Nanobody variants against the bulb-type lectin domain of Arabidopsis SD1-29

The starting design is a 120-residue nanobody (VHH) with no reliably defined position on its target, the bulb-type lectin domain of the Arabidopsis thaliana G-type lectin S-receptor-like serine/threonine-protein kinase SD1-29. Every structure and binding effect described here is a computational prediction, not a measurement.

Target sequence: AINTSSPLSIRQTLSSPGGFYELGFFSPNNTQNQYVGIWFKKIVPRVVVWVANRDTPVTSSAANLTISSNGSLILLDGKQDVIWSTGKAFTSNKCHAELLDTGNFVVIDDVSGNKLWQSF

Starting nanobody sequence: QVQLQESGGGLVQPGGSLRLSCAASGFTSSFHVMYWVRQAPEKGLEWVSTISSNGNMTYYKDSVKGRFTVSRDNAKNTLYLQMNSLKPEDAAQYYCAALRFPLYDVHLYRGQGTQVTVSS

Backbone model:
Amino acid sequence: AINTSSPLSIRQTLSSPGGFYELGFFSPNNTQNQYVGIWFKKIVPRVVVWVANRDTPVTSSAANLTISSNGSLILLDGKQDVIWSTGKAFTSNKCHAELLDTGNFVVIDDVSGNKLWQSF
Amino acid sequence: QVQLQESGGGLVQPGGSLRLSCAASGFTSSFHVMYWVRQAPEKGLEWVSTISSNGNMTYYKDSVKGRFTVSRDNAKNTLYLQMNSLKPEDAAQYYCAALRFPLYDVHLYRGQGTQVTVSS
Repeated sequence: AINTSSPLSIRQTLSSPGGFYELGFFSPNNTQNQYVGIWFKKIVPRVVVWVANRDTPVTSSAANLTISSNGSLILLDGKQDVIWSTGKAFTSNKCHAELLDTGNFVVIDDVSGNKLWQSF
Repeated sequence: QVQLQESGGGLVQPGGSLRLSCAASGFTSSFHVMYWVRQAPEKGLEWVSTISSNGNMTYYKDSVKGRFTVSRDNAKNTLYLQMNSLKPEDAAQYYCAALRFPLYDVHLYRGQGTQVTVSS
């Protein structure tokens, strides 16, 4: 799971519990452009089913995906600038993001259990 | 605006055949890798087949290999899936998707789907 203390870096991936889906950074055609996406974990060639920062690539190896203090999922570049965000889904509670076996990527309020955002 | 529209689903007996179509509008599909995914009720997305932008490379999930044939007609901006020897496990909502990698951004498009039902 992704939370404020466990961001996802360029070299890391998040797998769904059953191992069917993977979330991580990918670069099309060996470019330096990095995108966060979800794909089928064992399928070659890679089949992407969701992309976060489709309009704004990241080019820094220090980029990471994390949860802000207000429960937004945010993609930061190496300068800590926000490249992409889920927007204004707000809570005062701790949150985490998890990849489900349905392929859905969700942000959950840890106190209420409510789904604050989903990819699908 | 970009749209993908699937059609050709329906009710078929085991062993029967259906041909799905996916009409693309709002972009030139010849620049996109296209693929079929499916989703049965209360299940996650499952990859079915992929076809290269020029149509020369095709890939299939093992369980459909030999029964399904993916093709495209780039002059008509249309993707097809010929499904033969249908089994109950093939019943699902079928979606086409298009992903364009080689340009300055990543665009992922998915249609609304078409239902395939296989009754015993």

Numbering runs sequentially along each chain and follows no antibody scheme. All mutations are in the binder. Each variant is built on, and ranked against, the best design so far, called the incumbent.

1. Checked in silico, p.Tyr104Ile + p.Val106Asp + p.Leu108Trp looks like a downgrade. These CDR3 mutations remove one aromatic ring, add a negative charge and install a larger ring farther along the loop. Neither design settles into a reliable pose, so contacts cannot explain the difference. The starting design remains the incumbent.

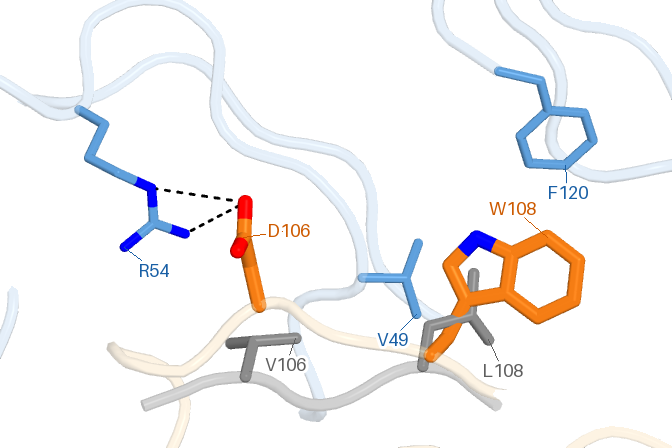
Mutations p.Val106Asp and p.Leu108Trp (old side chains gray, new orange) with target Val49, Arg54 and Phe120 (blue), the old binder overlaid on the new pose. These views use one predicted model apiece and draw its polar contacts as dashes; only those that persist from model to model count as bonds in the text.

2. The p.Tyr35Leu + p.His107Tyr + p.Leu108Pro variant is expected to bind more weakly than the incumbent. CDR1 loses a ring and a hydroxyl, while CDR3 gains a tyrosine and a backbone-restricting proline. Placement on the target is still uncertain, leaving the cause unknown, and the mutations are dropped.

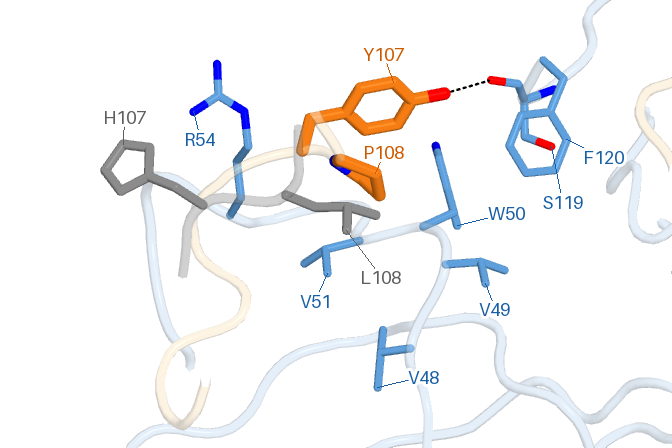
Mutations p.His107Tyr and p.Leu108Pro with target Val48 to Val51, Arg54 and Phe120.

3. Introducing p.Leu99Tyr + p.Phe101Glu + p.Pro102Thr is predicted to raise binding greatly. The nanobody now adopts a defined pose: in CDR3, Tyr99 rests on target Val48, Glu101 lies against target Pro28, and binder Thr102 grazes that same proline. An aromatic ring suits an exposed valine, and removing the binder's proline may let the loop fit, but the contributions cannot be separated. This variant becomes the incumbent.

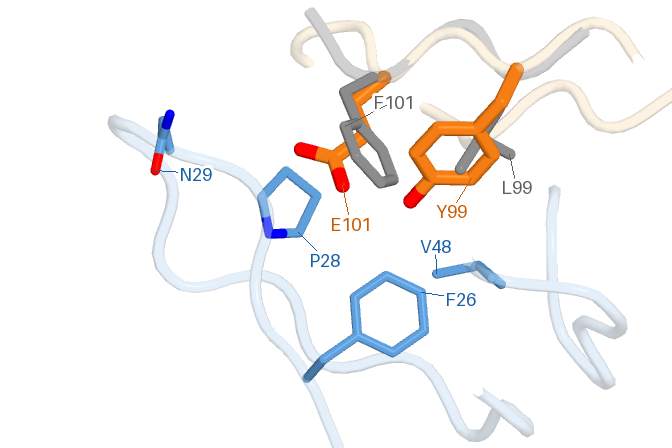
Mutations p.Leu99Tyr and p.Phe101Glu with target Phe26, Pro28, Asn29 and Val48.

4. Modelled binding strength for p.Tyr59Leu + p.Glu101Trp is far lower than for the incumbent, which is kept. Beforehand, Tyr59 of CDR2 covers target Pro45 and binder Glu101 meets target Pro28; afterwards, no dependable pose remains. Loss of a favorable ring–proline contact, excess bulk at binder position 101, or both could be responsible.

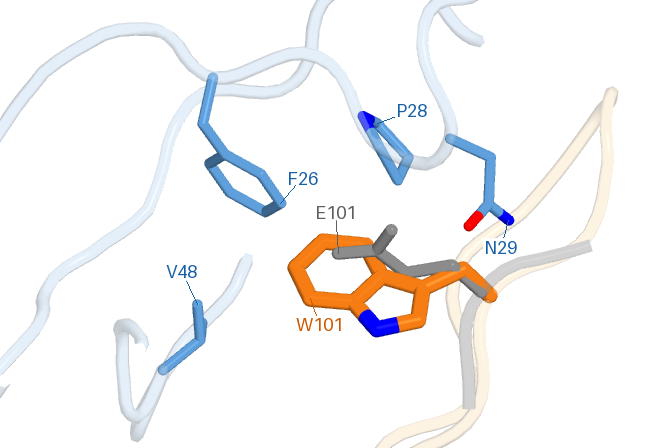
Mutation p.Glu101Trp with target Phe26, Pro28, Asn29 and Val48.

5. Relative to the incumbent, p.Tyr99Phe + p.Asp105Arg weakens the predicted association. The local contacts do not explain this: binder Phe99 reaches target Phe26 as well as Val48, and binder Arg105 forms a salt bridge with target Asp55 while keeping the backbone hydrogen bond to target Tyr35. The cost may lie elsewhere. Despite some added CDR3 packing, framework Leu45 loses its backbone bond to target Thr102 and its contact with target Phe120, and binder Leu108 leaves target Val48. The incumbent stays.

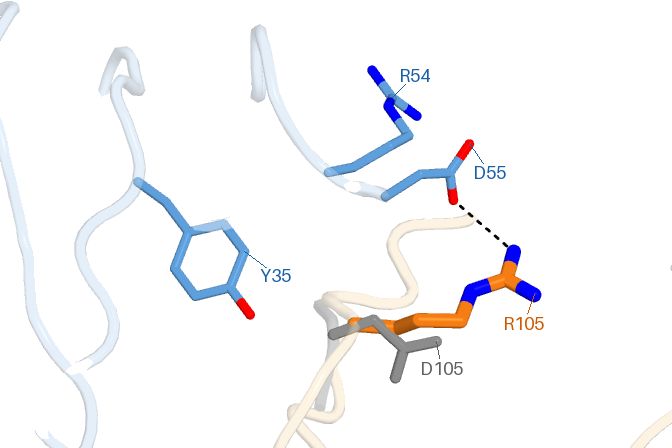
Mutation p.Asp105Arg with target Tyr35, Arg54 and Asp55.

6. The computed result for p.Tyr35Leu + p.Val106Trp is much weaker binding, and the pose becomes indeterminate. In the incumbent, which is retained, binder Tyr35 lies on target Val47 and hydrogen-bonds to the backbone of target Val48, while binder Val106 touches target Tyr35 and pairs backbones with target Arg54. A leucine side chain cannot hydrogen-bond, and tryptophan may be too large to preserve the pairing.

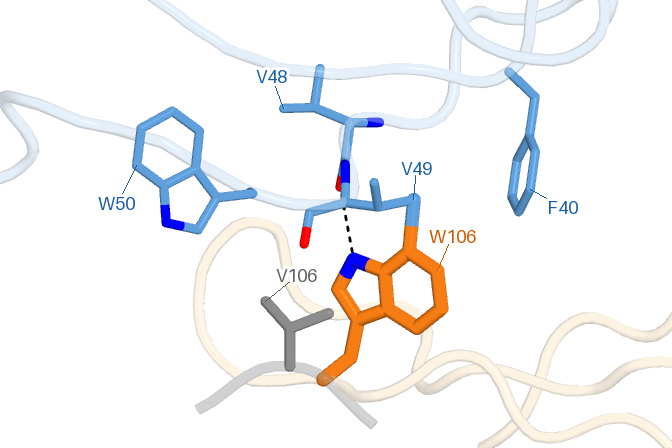
Mutation p.Val106Trp with target Phe40 and Val48 to Trp50, the old binder overlaid on the new pose.

7. In silico, p.Asp105Tyr + p.Val106Trp looks like a severe downgrade and is set aside. The replaced residues hold CDR3 to target Tyr35 and Arg54 through backbone hydrogen bonds. With two adjacent large aromatics the binder cannot be placed reliably, perhaps because this segment no longer approaches closely enough.

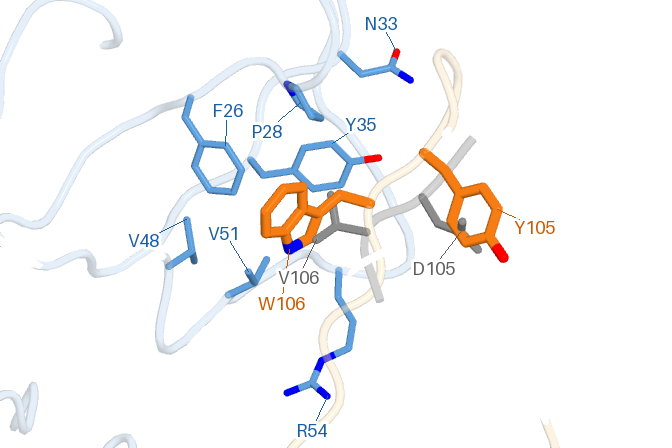
Mutations p.Asp105Tyr and p.Val106Trp with target residues including Phe26, Tyr35, Val51 and Arg54.

8. The p.Tyr99Val + p.Asp105Glu variant is expected to bind less well than the incumbent. The short binder Val99 makes no lasting contact where tyrosine reached target Val48, and binder Leu108 also loses that valine. Binder Glu105 keeps the backbone bond to target Tyr35 but puts its negative charge near target Asp55. Poorer packing and repulsion plausibly outweigh a new salt bridge between binder Glu101 and target Arg46. Neither mutation is kept.

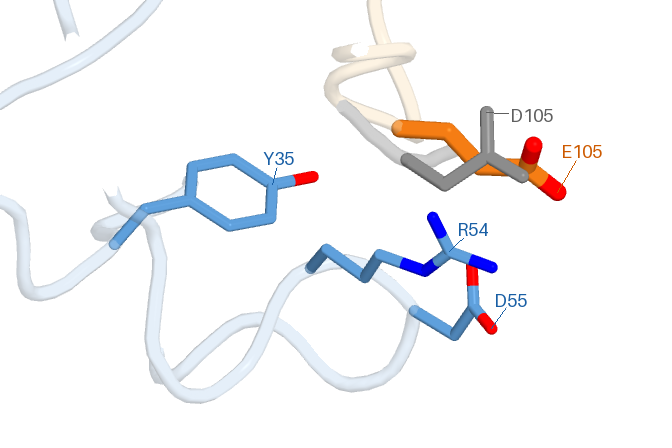
Mutation p.Asp105Glu with target Tyr35, Arg54 and Asp55.

9. Introducing p.Ser29Phe + p.Tyr99Leu is predicted to lower binding sharply, and the complex loses its defined arrangement. Ser29 in CDR1 has no persistent target contact, so suspicion falls on removing the binder's Tyr99 ring from target Val48, although phenylalanine could also disturb CDR1. The incumbent is unchanged.

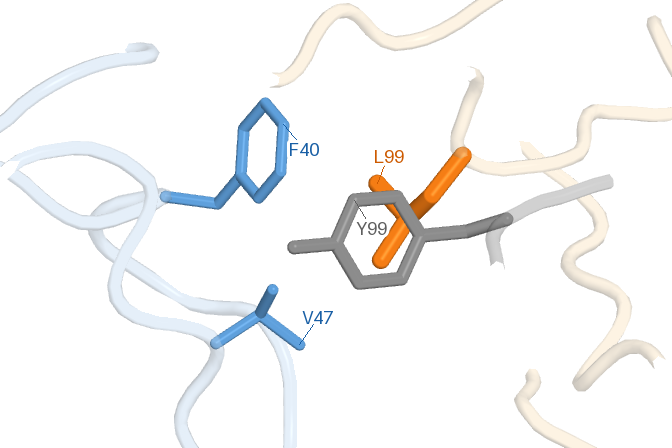
Mutation p.Tyr99Leu with target Phe40 and Val47, the old binder overlaid on the new pose.

10. Modelled binding for p.Glu101Asp + p.Thr102Asp + p.Leu103Pro falls far below that of the incumbent, which stays. Binder Glu101 and, marginally, Thr102 contact target Pro28, and the binder's Leu103 backbone bonds to target Asn33; the variant has no trustworthy pose. Two short acidic side chains followed by proline may together favor another loop shape.

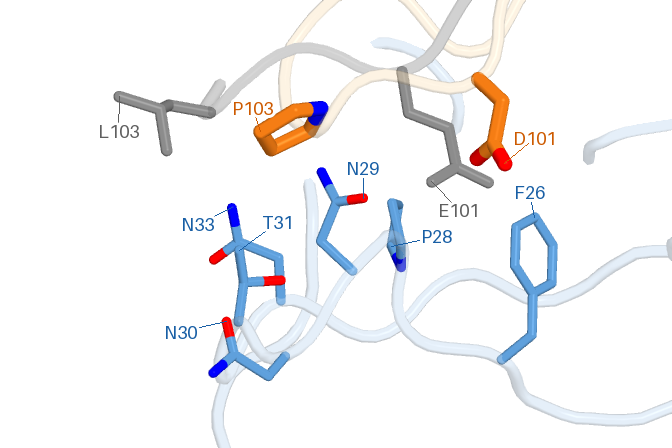
Mutations p.Glu101Asp and p.Leu103Pro with target Phe26, Pro28 to Thr31, and Asn33.

11. Relative to the incumbent, p.Tyr35Met + p.Tyr99Val + p.Val106Asn greatly weakens the computed association and is not carried forward. It removes the rings covering target Val47 and Val48 and puts a polar amide where valine met target Tyr35. No clear pose survives, consistent with losing nonpolar packing in several places at once.

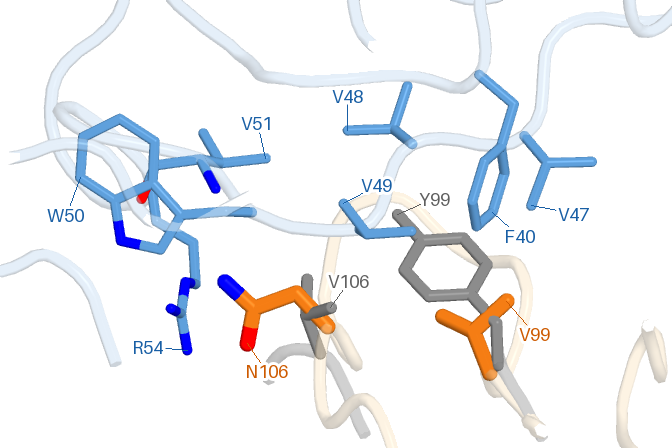
Mutations p.Tyr99Val and p.Val106Asn with target Phe40, Val47 to Val51, and Arg54, the old binder overlaid on the new pose.

12. Computation for p.Tyr99Phe + p.Tyr109Asn gives weaker binding. Binder Phe99 again adds target Phe26 to its Val48 contact, while binder Asn109 gives up the tyrosine's glancing contact with target Arg54. Elsewhere, binder Glu101 gains a hydrogen bond to the target's Asn29 backbone, and binder Leu108 engages target Val51 and Arg54. These changes, mostly gains, do not account for the decline. The incumbent holds.

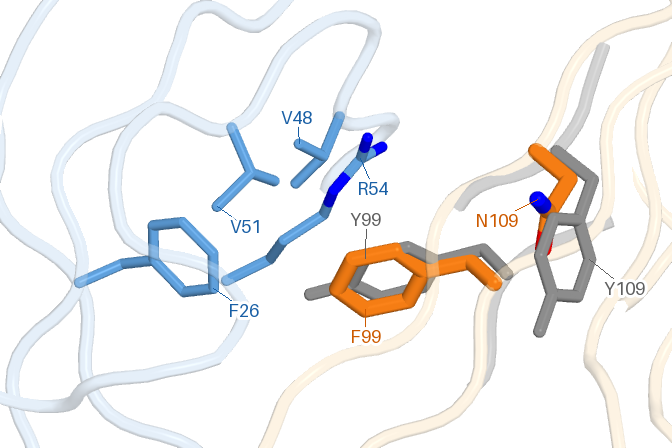
Mutations p.Tyr99Phe and p.Tyr109Asn with target Phe26, Val48, Val51 and Arg54.

13. Assessed in silico, p.Tyr99Gln + p.Glu101Met + p.Val106Phe looks like a step down and is discarded. Binder Gln99 trades ring packing for hydrogen bonds to the target backbone at Arg46 and Val48, and binder Met101 touches target Phe26 as well as Pro28. Binder Phe106 spreads over target Phe26, Tyr35, Val48 and Val51 but loses the backbone pairing with target Arg54. The pairing of framework Leu45 with target Thr102 also goes, suggesting that extra hydrophobic contact does not compensate for disturbed backbone alignment.

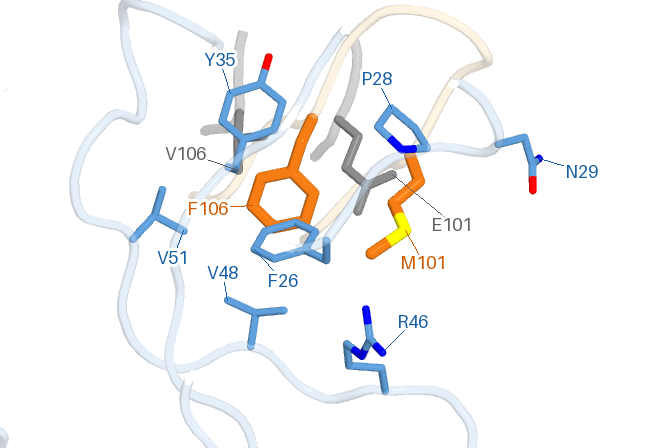
Mutations p.Glu101Met and p.Val106Phe with target residues including Phe26, Pro28, Tyr35, Val48 and Val51.

14. The p.Tyr35Trp + p.Glu101Tyr + p.Val106Arg variant is expected to bind far more weakly than the incumbent, which is retained. The side chains that sat against target Val47, Pro28 and Tyr35 all grow, and the last also becomes charged. The pose is unresolved, possibly through crowding or because the new arginine is unwelcome near target Arg54.

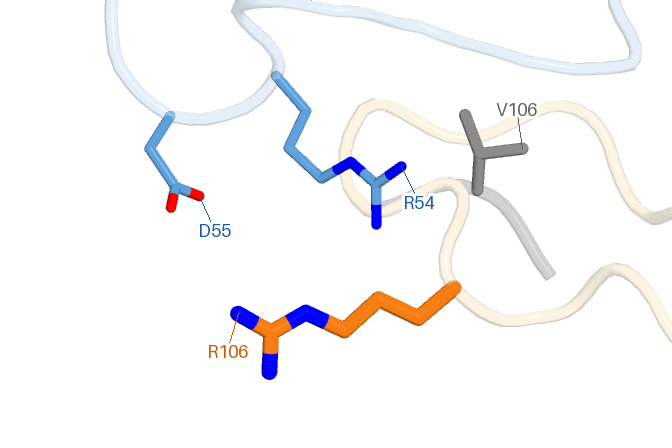
Mutation p.Val106Arg with target Arg54 and Asp55, the old binder overlaid on the new pose.

15. Introducing p.Tyr99Phe + p.Leu103Pro is predicted to raise binding, and both mutations enter the incumbent. Binder Phe99 contacts target Phe26 in addition to Val48, and binder Pro103 preserves the backbone bond to target Asn33, though framework Leu45 slips off target Phe120. Since Phe99 also appears in two lower-ranked variants, loop stiffening by proline is a plausible contributor. Any such benefit depends on context, as proline does not rescue variant 10.

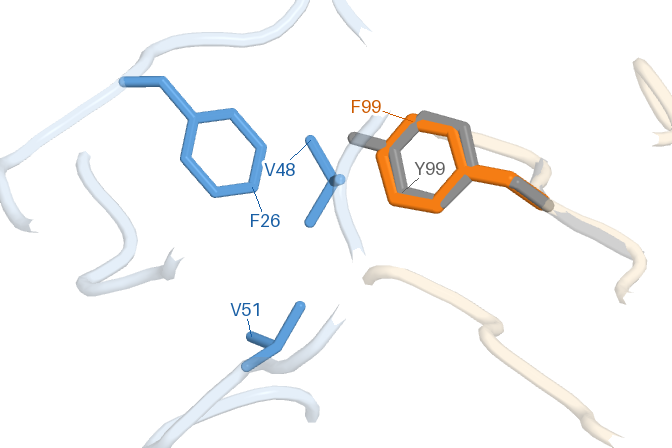
Mutation p.Tyr99Phe with target Phe26, Val48 and Val51.

16. Predicted binding strength for p.Tyr35Met + p.Tyr59Ala is much lower than for the incumbent, and neither mutation is adopted. Binder Tyr35 supplies packing on target Val47 and a hydrogen bond to the target's Val48 backbone, while binder Tyr59 covers target Pro45. Without them the nanobody finds no settled position, suggesting that CDR3 needs support from the other loops.

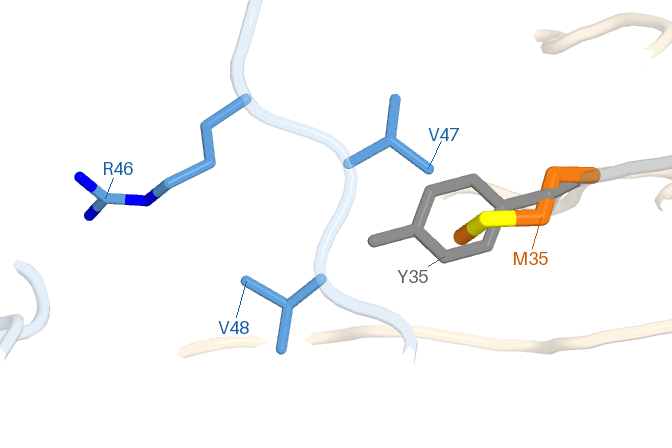
Mutation p.Tyr35Met with target Arg46, Val47 and Val48.

17. Relative to the incumbent, p.Phe99Tyr + p.Asp105Arg slightly strengthens the modelled association, and both are carried forward. Binder Arg105 replaces a like-charge encounter with target Asp55 by a salt bridge. The restored binder Tyr99 keeps target Val48 but releases Phe26. Binder Pro103 adds a backbone bond to target Tyr35, and framework Leu45 regains target Phe120 while leaving Val49. Charge complementarity may help, but the same bridge forms in lower-ranked variant 5, so it is not sufficient alone.

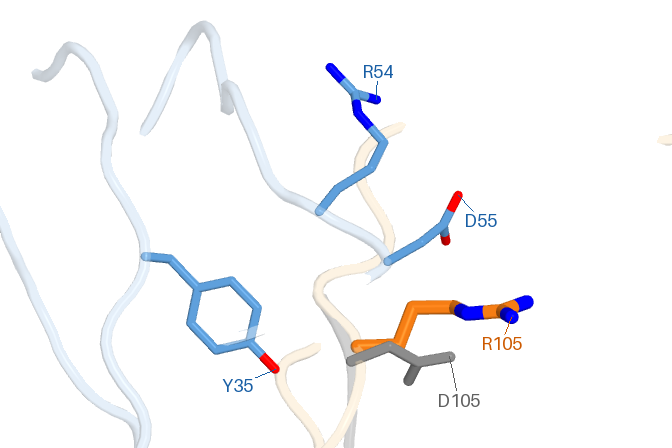
Mutation p.Asp105Arg with target Tyr35, Arg54 and Asp55.

18. The computed effect of p.Thr102Pro + p.Tyr104Lys is weaker binding. Both original residues only brush the target; binder Pro102 still skims target Tyr35, and binder Lys104 gains a backbone bond to it. The penalty appears indirect. Binder Tyr35 loses its hydrogen bond to target Val48, binder Glu101 its salt bridge with target Arg46, and binder Pro103 its packing on target Thr31, while binder Arg105 nears the like-charged target Arg54. The incumbent stays.

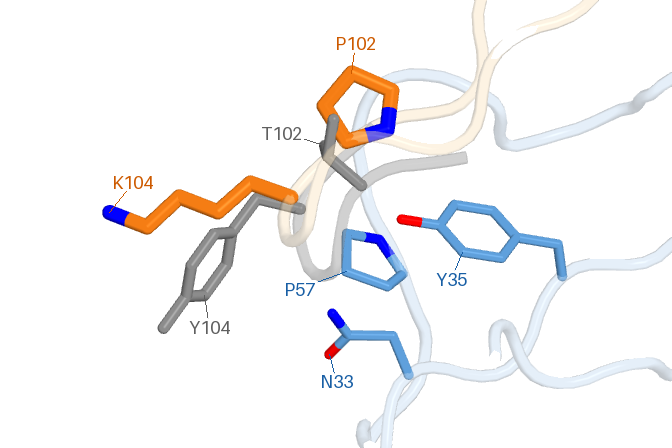
Mutations p.Thr102Pro and p.Tyr104Lys with target Asn33, Tyr35 and Pro57.

19. Checked in silico, p.Tyr59Val + p.Arg105Ala + p.Leu108Glu looks like a major downgrade and is rejected. It removes the ring on target Pro45 and the charge paired with target Asp55, and substitutes a carboxylate for the leucine lying across target Val48, Val49 and Trp50. Any of these could explain why the binder no longer docks convincingly.

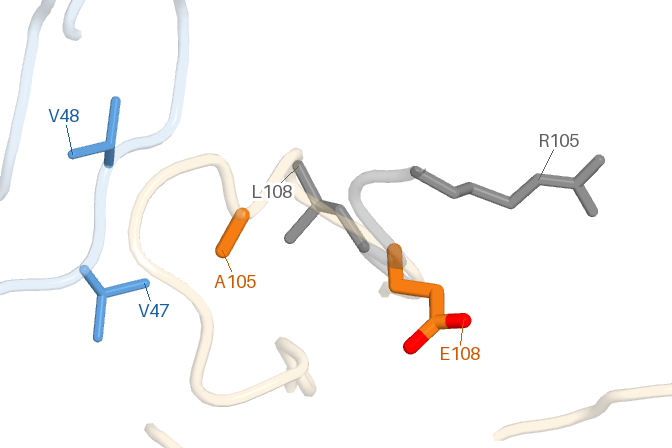
Mutations p.Arg105Ala and p.Leu108Glu with target Val47 and Val48, the old binder overlaid on the new pose.

The best design overall is variant 17, which differs from the start by p.Leu99Tyr + p.Phe101Glu + p.Pro102Thr + p.Leu103Pro + p.Asp105Arg. Its predicted binding is far better than that of the starting design, and its interface is modelled with moderate confidence.

Final nanobody sequence: QVQLQESGGGLVQPGGSLRLSCAASGFTSSFHVMYWVRQAPEKGLEWVSTISSNGNMTYYKDSVKGRFTVSRDNAKNTLYLQMNSLKPEDAAQYYCAAYRETPYRVHLYRGQGTQVTVSS

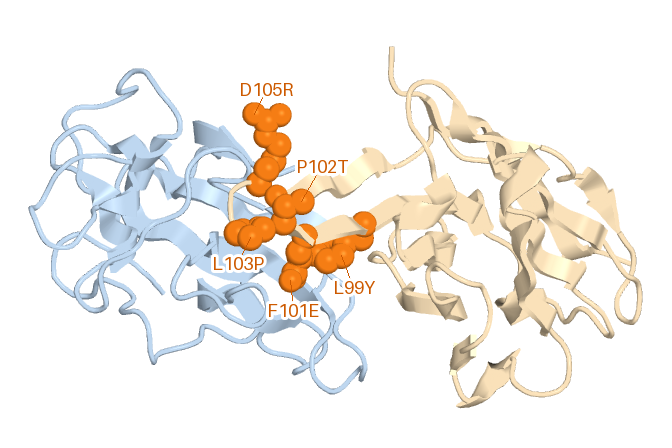
The final complex, with the target pale blue, the binder pale orange and side chains that differ from the start as orange spheres.

The predictions favor a binder that covers the target's largely hydrophobic stretch from Pro45 to Val51. Binder Tyr59 sits on target Pro45, binder Tyr35 combines packing on target Val47 with a hydrogen bond to the adjacent backbone, and tyrosine or phenylalanine at binder position 99 covers target Val48. Binder Leu108 extends this nonpolar surface, and framework Val37, Leu45 and Trp47 gather around target Phe40.

Along CDR3, the favored residues are Glu101, which packs on target Phe26 and Pro28 and pairs with target Arg46, then threonine and proline at binder positions 102 and 103. In that setting the models accept Arg105 opposite target Asp55, with at most a small suggested gain. A compact binder Val106 fits against target Phe26, Tyr35 and Val51, and the loop's backbone bonds to target Asn33, Tyr35 and Arg54.

The predictions disfavor variants that replace binder Tyr35 or Tyr59, remove the ring at binder position 99, or put large aromatics at 101, bulky or polar residues at 106, or an acid at 108. Because every variant combines mutations, these preferences are inferred from combinations. Across them, added side-chain contacts tend not to pay when existing backbone hydrogen bonds are lost.